# Designing a minibinder for a DUF1353 domain-containing protein

The target is a protein containing DUF1353, a domain of unknown function, and the sequence used here may be only one domain of the full protein.

Target sequence: MIYYKKTNIFKYKLEEDYWIYLPEKFFSHYINSEYIKLHKTRLYVLKGYRWDGPSGPTLDTISFMRGSLIHDVLYQLIREKKLNLTLRREADKLLRKHCREDGMSWVSAYLVYKAVRIFGAKAVDPEGHIAIRRAP

The binder is a helical miniprotein of 77 residues.

Starting binder: MTLEEQVSRLERRLPGLPIEEFDSLLQELNQVFERNGVPFTKDNPDHRRFGPAFLKAAREGGFSPEELEDIRESAAQ

Predicted complex (target, then binder):
Amino acid sequence: MIYYKKTNIFKYKLEEDYWIYLPEKFFSHYINSEYIKLHKTRLYVLKGYRWDGPSGPTLDTISFMRGSLIHDVLYQLIREKKLNLTLRREADKLLRKHCREDGMSWVSAYLVYKAVRIFGAKAVDPEGHIAIRRAP
Amino acid sequence: MTLEEQVSRLERRLPGLPIEEFDSLLQELNQVFERNGVPFTKDNPDHRRFGPAFLKAAREGGFSPEELEDIRESAAQ
Repeated sequence: MIYYKKTNIFKYKLEEDYWIYLPEKFFSHYINSEYIKLHKTRLYVLKGYRWDGPSGPTLDTISFMRGSLIHDVLYQLIREKKLNLTLRREADKLLRKHCREDGMSWVSAYLVYKAVRIFGAKAVDPEGHIAIRRAP
Repeated sequence: MTLEEQVSRLERRLPGLPIEEFDSLLQELNQVFERNGVPFTKDNPDHRRFGPAFLKAAREGGFSPEELEDIRESAAQ
């Protein structure tokens, strides 16, 4: 469970620090970025981290919120070249897993996974369009 | 129309479904369950029937082994 609030400027802002263990494939030496710390497999996301979640006007789905936070964080680290690009597939699988754990139907989780497989390559490109959001 | 009838209608479209139409059909299925507020889990009778039929159609429609494994992994979680 994460603690967040909806805001007028960005969809979401993290209201308390959150940490989670990542799969072993994400094992890393010390990585530090604004609001983000990753050491070995423990990921910390600090209070104040902002993210928009899915684009467009959608209802908040509690089953998607934690997964989308962690996924946006991992994509940011890949964009910043602090995680290897080969970890994009693993981040996408983790999103599916988190959504399922949080109550999303398997069909929805599968479709979410396919969407990020197809469209996520642009989202991790450091030279991509300026409108590709880093976590706010 | 009942949830079962809506799912059965989608299931009947599976034989011979072109590979490019599978995601659209899954989106329709997702909408059916969302409208009805019912979780689609392995304990659900519709899941027990639809899942195998979907995997069979996907295999015959040319999904790669990796794509089939992605479907199986999603359904098993």

The site on the target is mostly helical and has two kinds of surface. One is a basic stretch formed by Arg89, Lys93, Arg96, Lys97 and Arg100. The other is a largely hydrophobic patch of Trp106, Val107, Tyr110, Leu111 and Tyr113, bordered by Ser105, Ser108 and Lys114.

All structures and binding outcomes here come from computation, and none has been measured. Each candidate is made from the baseline, meaning the best design so far, and is compared with it. Substitutions always refer to the binder.

## Helix 2 and the loops

Here's the takeaway for L26V+F40W+Q77Y: predicted binding deteriorates sharply. In the baseline, the binder's Leu26, on helix 2, lies against the target's Val107, Tyr110 and Leu111. Its loop residue Phe40 covers Trp106 and Val107, and its terminal Gln77 meets Arg100. The candidate cannot be placed reliably on the target, so there are no new contacts to read. Valine may be too short or either aromatic replacement too bulky, but the three effects cannot be separated.

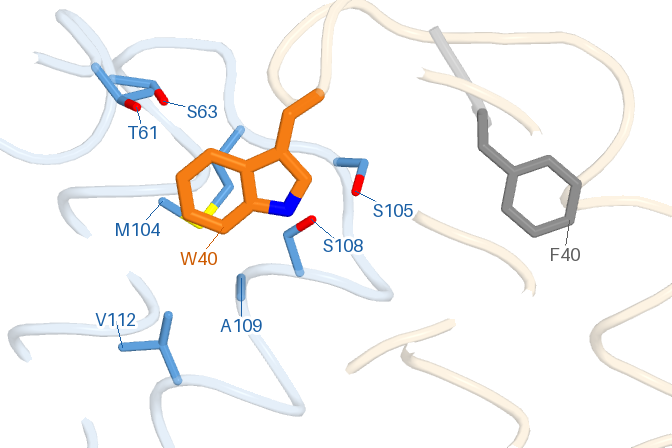
F40W is laid onto the earlier design's pose near the target's Met104, Ser105, Ser108 and Ala109, with the old side chain gray, the new one orange and target residues blue. Dashes in these pictures mark polar contacts in a single prediction; some don't hold up in repeat predictions, and the text doesn't count them.

## Helix 4 and the edges of the interface

The binder with D70S is a much weaker predicted hit than the baseline. Asp70, on the binder's helix 4, rests against the target's Tyr113 and makes a backbone hydrogen bond with Arg96. With serine there, no dependable binding arrangement emerges. Serine is both smaller and uncharged, and this candidate alone cannot say which difference matters.

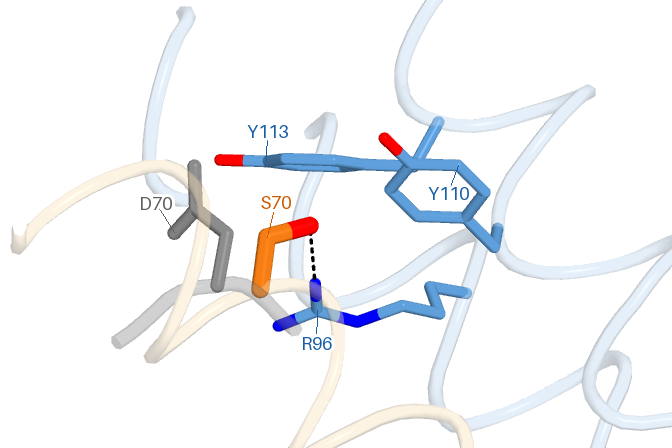
D70S is shown with the target's Arg96, Tyr110 and Tyr113.

F63Y+D70E+E73D: modelled binding falls far below the baseline. The binder's Phe63, in a loop, only grazes the target's Tyr110, while Asp70 sits by Tyr113 and Glu73 forms a salt bridge with Arg96. The candidate has no trustworthy placement. These substitutions look conservative, adding a hydroxyl, lengthening one acid and shortening another. Salt bridges depend on reach as well as charge, which may explain the loss, though no single substitution can be blamed.

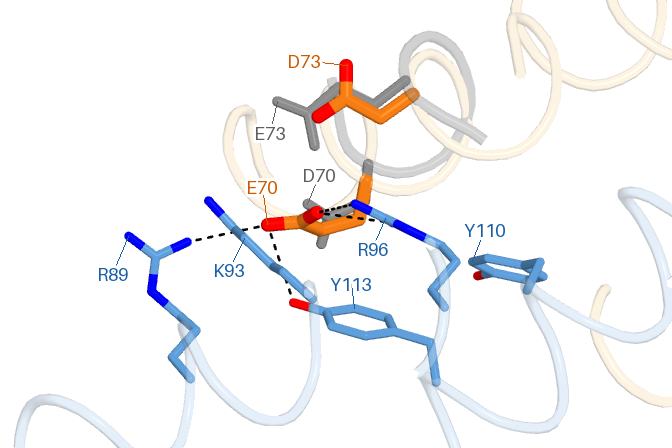
D70E and E73D are shown with the target's Arg89, Lys93, Arg96, Tyr110 and Tyr113.

In the E34D variant, the predicted bond with the target is about as strong as in the baseline. The binder's Glu34, on helix 2, just brushes the target's Ser108, and the shorter aspartate makes no lasting contact. Elsewhere, the binder's Asp70 picks up a salt bridge with Arg89, to no clear benefit. Position 34 appears peripheral, and the baseline keeps its glutamate.

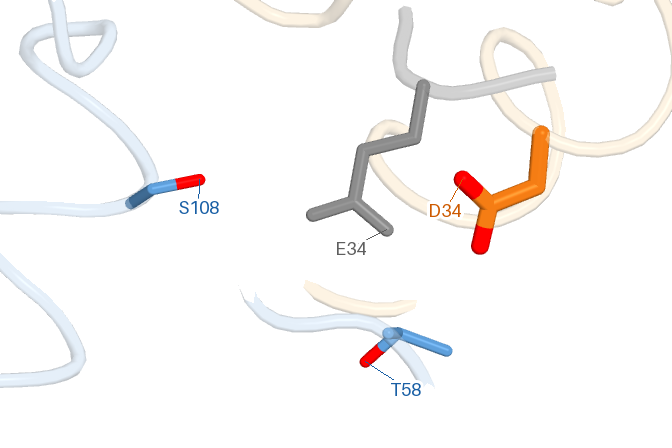
E34D is shown with the target's Thr58 and Ser108.

Here's the takeaway for E73N: computed binding drops steeply. The binder's Glu73 pairs with the target's Arg96, whereas the asparagine candidate finds no convincing fit. Asparagine can still form hydrogen bonds, but it is shorter and neutral, which suggests that polarity alone is not enough opposite this arginine.

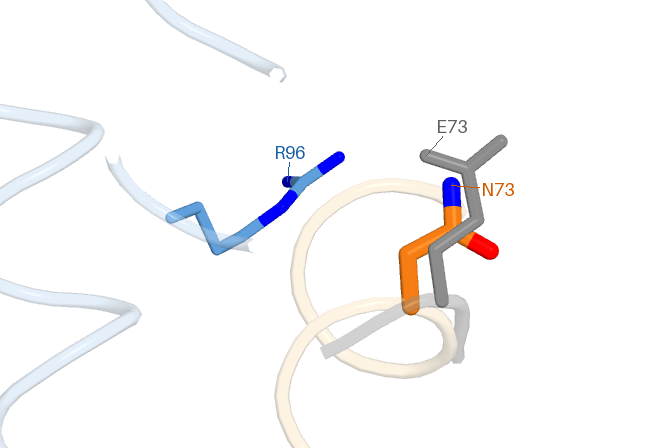
E73N is shown with the target's Arg96.

The binder with D70W is a predicted hit comparable to the baseline. Tryptophan loses the backbone hydrogen bond with the target's Arg96, but keeps the contact with Tyr113 and spreads over Tyr110, Lys114 and Arg117. A negative charge is therefore not indispensable at position 70. One reading is that the broad ring makes up for what aspartate provides, while the small serine cannot. With no net gain, Asp70 stays.

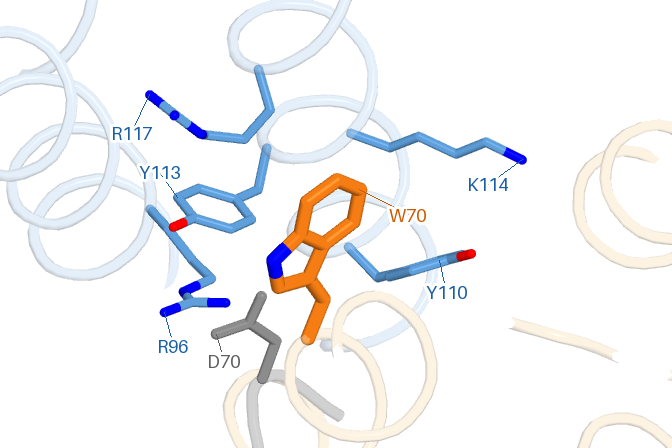
D70W is shown with the target's Arg96, Tyr110, Tyr113, Lys114 and Arg117.

L26A+E66Y+S74R: predicted binding deteriorates greatly against the baseline. The candidate yields no reliable complex, and each substitution carries a plausible cost. Alanine removes most of the binder's Leu26 side chain from the hydrophobic patch. Tyrosine cannot replace the salt bridge between the binder's Glu66 and the target's Arg89. The binder's Ser74 nestles against Trp106 and Tyr110 and hydrogen bonds with Arg96 and Arg100, so arginine there could bring both crowding and repulsion. Their individual shares are unknown.

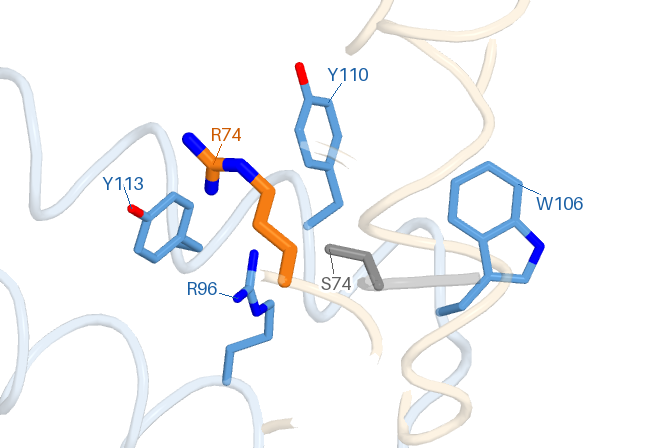
S74R is laid onto the earlier design's pose with the target's Arg96, Trp106, Tyr110 and Tyr113.

In the E73I variant, the modelled bond with the target is far weaker than in the baseline. Isoleucine offers neither a charge nor side-chain hydrogen bonds to the target's Arg96, and the binder's position becomes uncertain. Hydrophobic bulk seems no better than asparagine as a stand-in for the salt bridge.

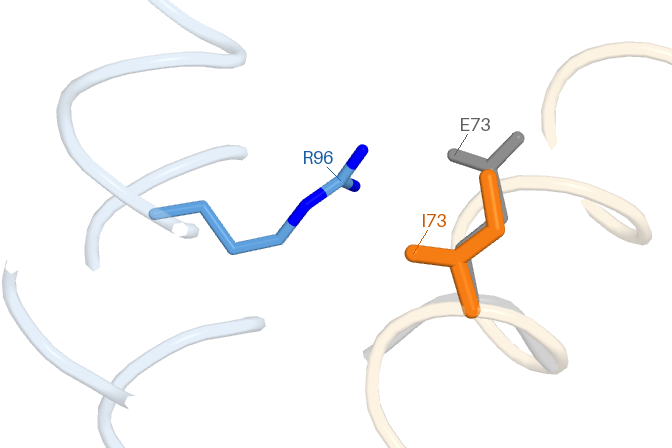
E73I is shown with the target's Arg96.

Here's the takeaway for E73R: predicted binding suffers a large loss. The substitution replaces the acidic partner of the target's Arg96 with another positive charge, close to Lys93, and no credible bound structure results. Repulsion may contribute, but since neutral replacements also fare badly, the simplest inference is that the glutamate itself is needed.

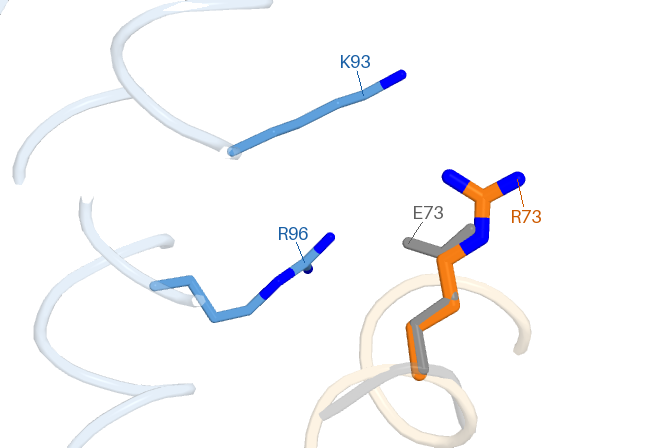
E73R is shown with the target's Lys93 and Arg96.

## The C-terminal end of helix 4

The binder with A75V is a stronger predicted hit than the baseline. Both alanine and valine touch the target's Trp106, but valine's extra methyl groups can plausibly cover more of the indole ring. The rest of helix 4 adjusts too: Asp70 gains a salt bridge with the target's Arg89, Glu73 gains one with Lys93, and Ile71 loses touch with Trp106. The benefit may come from packing, from these charge pairs, or from both. A75V joins the baseline.

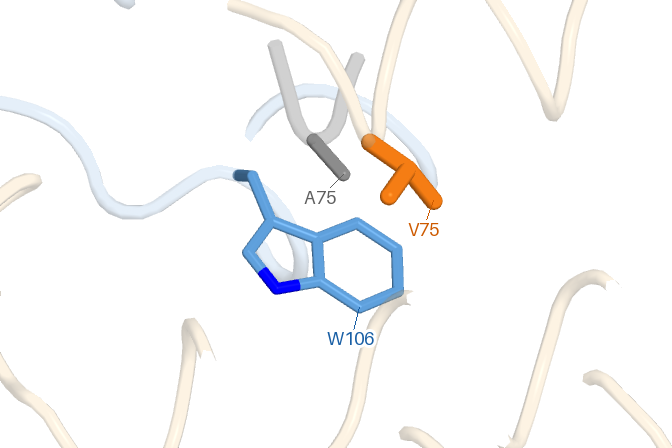
A75V is shown with the target's Trp106.

I71V: computed binding holds steady against the baseline. The binder's Ile71 leans on the target's Tyr110, and valine, one carbon smaller, does the same. Either branched hydrophobic side chain seems adequate, and Ile71 is retained.

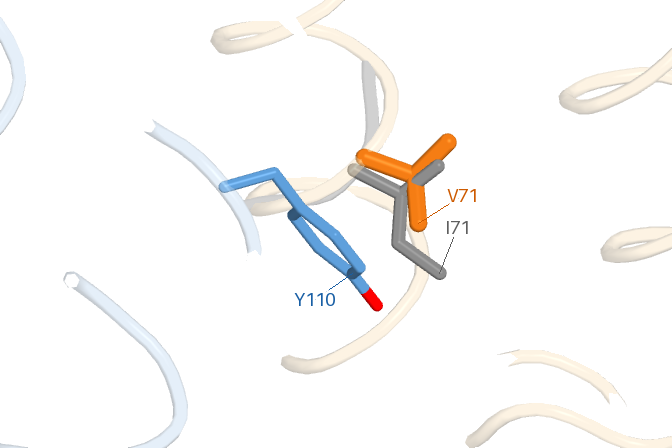
I71V is shown with the target's Tyr110.

In the Q77E variant, the predicted bond with the target is stronger than in the baseline. Gln77, at the binder's terminus, has a backbone hydrogen bond with the target's Arg100, which glutamate only skims. Elsewhere, the binder's His47 gains contact with Val107, and Asp70 loses its backbone hydrogen bond with Arg96. These contacts do not explain the gain. A reasonable guess is general attraction between the added negative charge and the target's Arg96, Lys97 and Arg100. The baseline now carries A75V+Q77E.

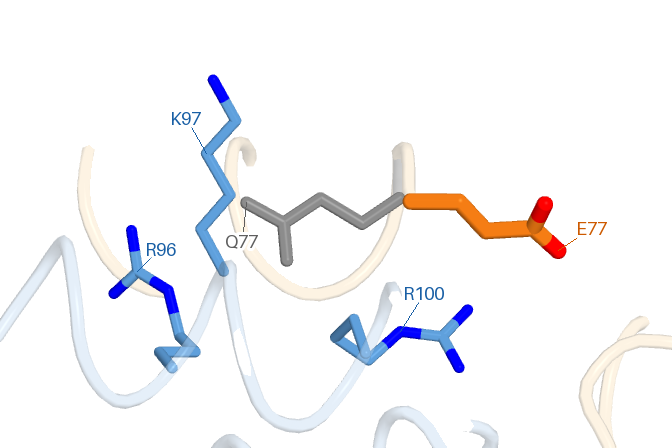
Q77E is shown with the target's Arg96, Lys97 and Arg100.

Here's the takeaway for E73R on this updated baseline: modelled binding deteriorates sharply. This time the complex can be inspected. The binder's Glu73 bridges the target's Lys93 and Arg96, while arginine makes only glancing contact with Arg96. The binder's Asp70 also loses its salt bridge with Arg89, and Glu66 no longer rests against that residue. New contacts with Trp106 and Val107 do not compensate, consistent with Glu73 holding helix 4 against the basic stretch.

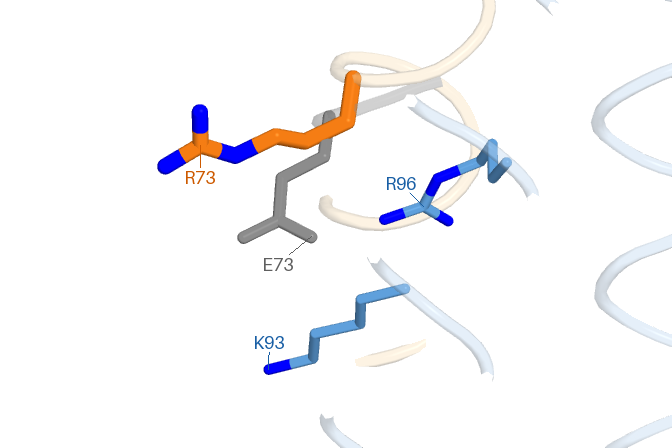
E73R is shown with the target's Lys93 and Arg96.

## The hydrophobic patch and its polar border

The binder with N30D+E66N+I71V is a weaker predicted hit than the baseline. On helix 2, Asp30 keeps the hydrogen bond that Asn30 makes with the target's Ser108, and on helix 4, Val71 still meets Tyr110. Asn66, however, loses the salt bridge with Arg89 and scarcely reaches it. The binder's His47 also shifts its packing from Val107 to Trp106. Since I71V alone makes little difference on an earlier baseline, the lost salt bridge is the likeliest cause, although a cost from the new charge at position 30 cannot be excluded.

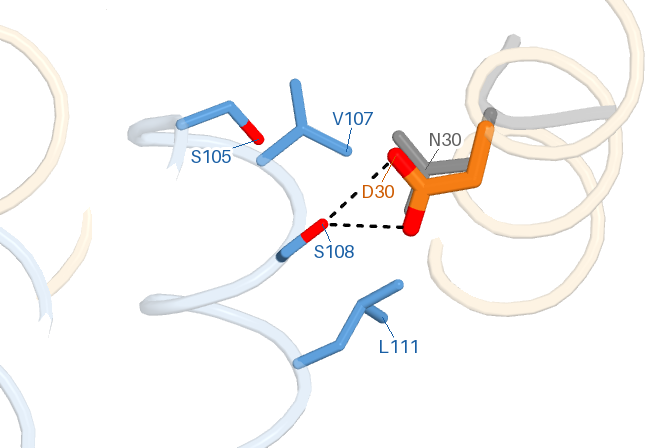
N30D is shown with the target's Ser105, Val107, Ser108 and Leu111.

F40M+G51L+S74A: predicted binding improves greatly over the baseline. In the current baseline, the binder's Phe40 has only marginal contact with the target's Gly103 and Ser105, whereas flexible methionine settles against Trp106 and Val107. On helix 3, Gly51 hardly reaches Trp106, and leucine supplies a side chain to press against it. Ala74 gives up serine's hydrogen bond with Arg96, but fits against Arg96, Trp106 and Tyr110 and makes a backbone hydrogen bond with Arg100.

Elsewhere, the binder's Leu26 trades Leu111 for Trp106, Asn30 adds a hydrogen bond with Ser105, and Asp23 packs closer to Lys114, while His47 gives up some contacts. The likely theme is fuller burial of the target's Trp106, perhaps helped by leucine and alanine favoring helices. No one substitution can take the credit, and all three enter the baseline.

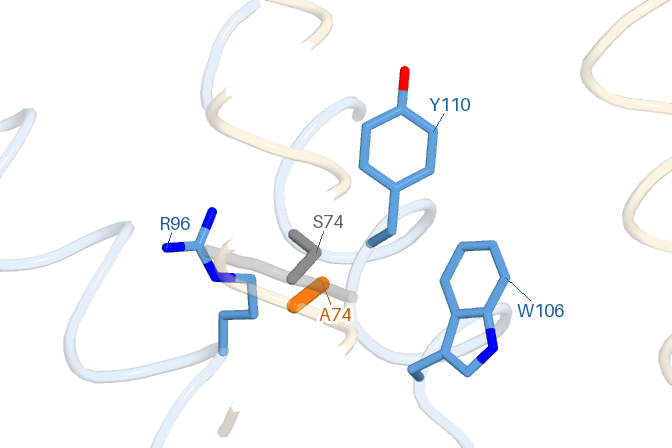
S74A is shown with the target's Arg96, Trp106 and Tyr110.

In the M40W variant, the computed bond with the target is weaker than in the baseline. The binder's Met40 touches both Trp106 and Val107 on the target, but tryptophan keeps only Trp106. A large, rigid ring probably follows this surface less well than a flexible chain does. This is consistent with the earlier candidate containing F40W, though it does not establish the cause of that loss. Met40 stays.

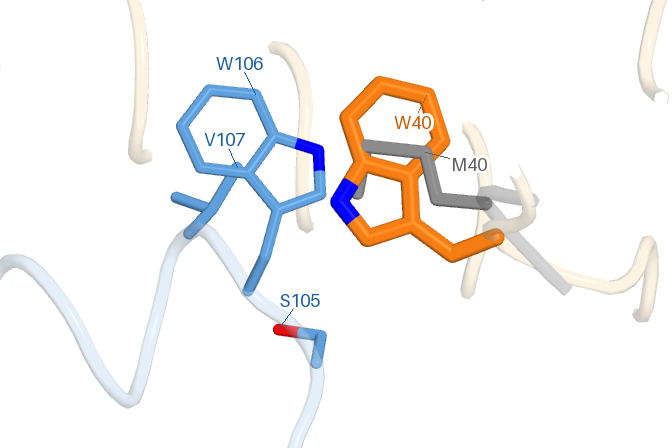
M40W is shown with the target's Ser105, Trp106 and Val107.

## The whole interface

The best design overall carries F40M+G51L+S74A+A75V+Q77E. It is predicted to bind far better than the starting design, and its interface is modelled with confidence.

Final binder: MTLEEQVSRLERRLPGLPIEEFDSLLQELNQVFERNGVPMTKDNPDHRRFLPAFLKAAREGGFSPEELEDIREAVAE

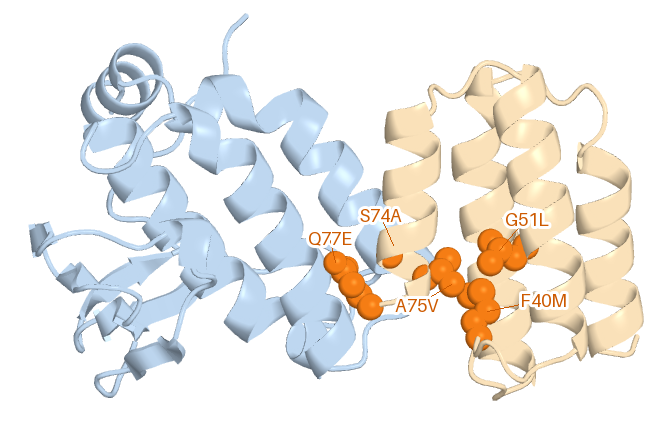
The whole final complex is shown with the target pale blue, the binder pale orange and the side chains that differ from the start as orange spheres.

The predictions favor a binder that surrounds the target's Trp106 with aliphatic side chains. The binder's Leu26, Met40, Leu51, Ile71, Ala74 and Val75 all contact that ring, with Leu26 and Met40 also covering Val107, and Leu26, Ile71 and Ala74 reaching Tyr110. Of these, Val75 has a predicted benefit shown in isolation, while Met40, Leu51 and Ala74 are supported as a group. Around this core, the binder's His47 hydrogen bonds with Trp106, Asn30 hydrogen bonds with Ser105 and Ser108, and Asp23 pairs with Lys114.

Opposite the target's basic stretch, the predictions favor glutamates. The binder's Glu73, bridging Lys93 and Arg96, has the strongest support. Glu66 pairs with Arg89, and in the final model Glu77 pairs with Arg96 and lies along Lys97 and Arg100. Position 70, beside the target's Tyr113, accepts aspartate or tryptophan, and positions 34 and 71 tolerate slight shortening.

The predictions argue most clearly against a neutral or positive residue at 73, serine at 70 and tryptophan at 40. Shrinking Leu26, removing the charge at 66 and placing arginine at 74 also look unfavorable, though each is tested only alongside other substitutions.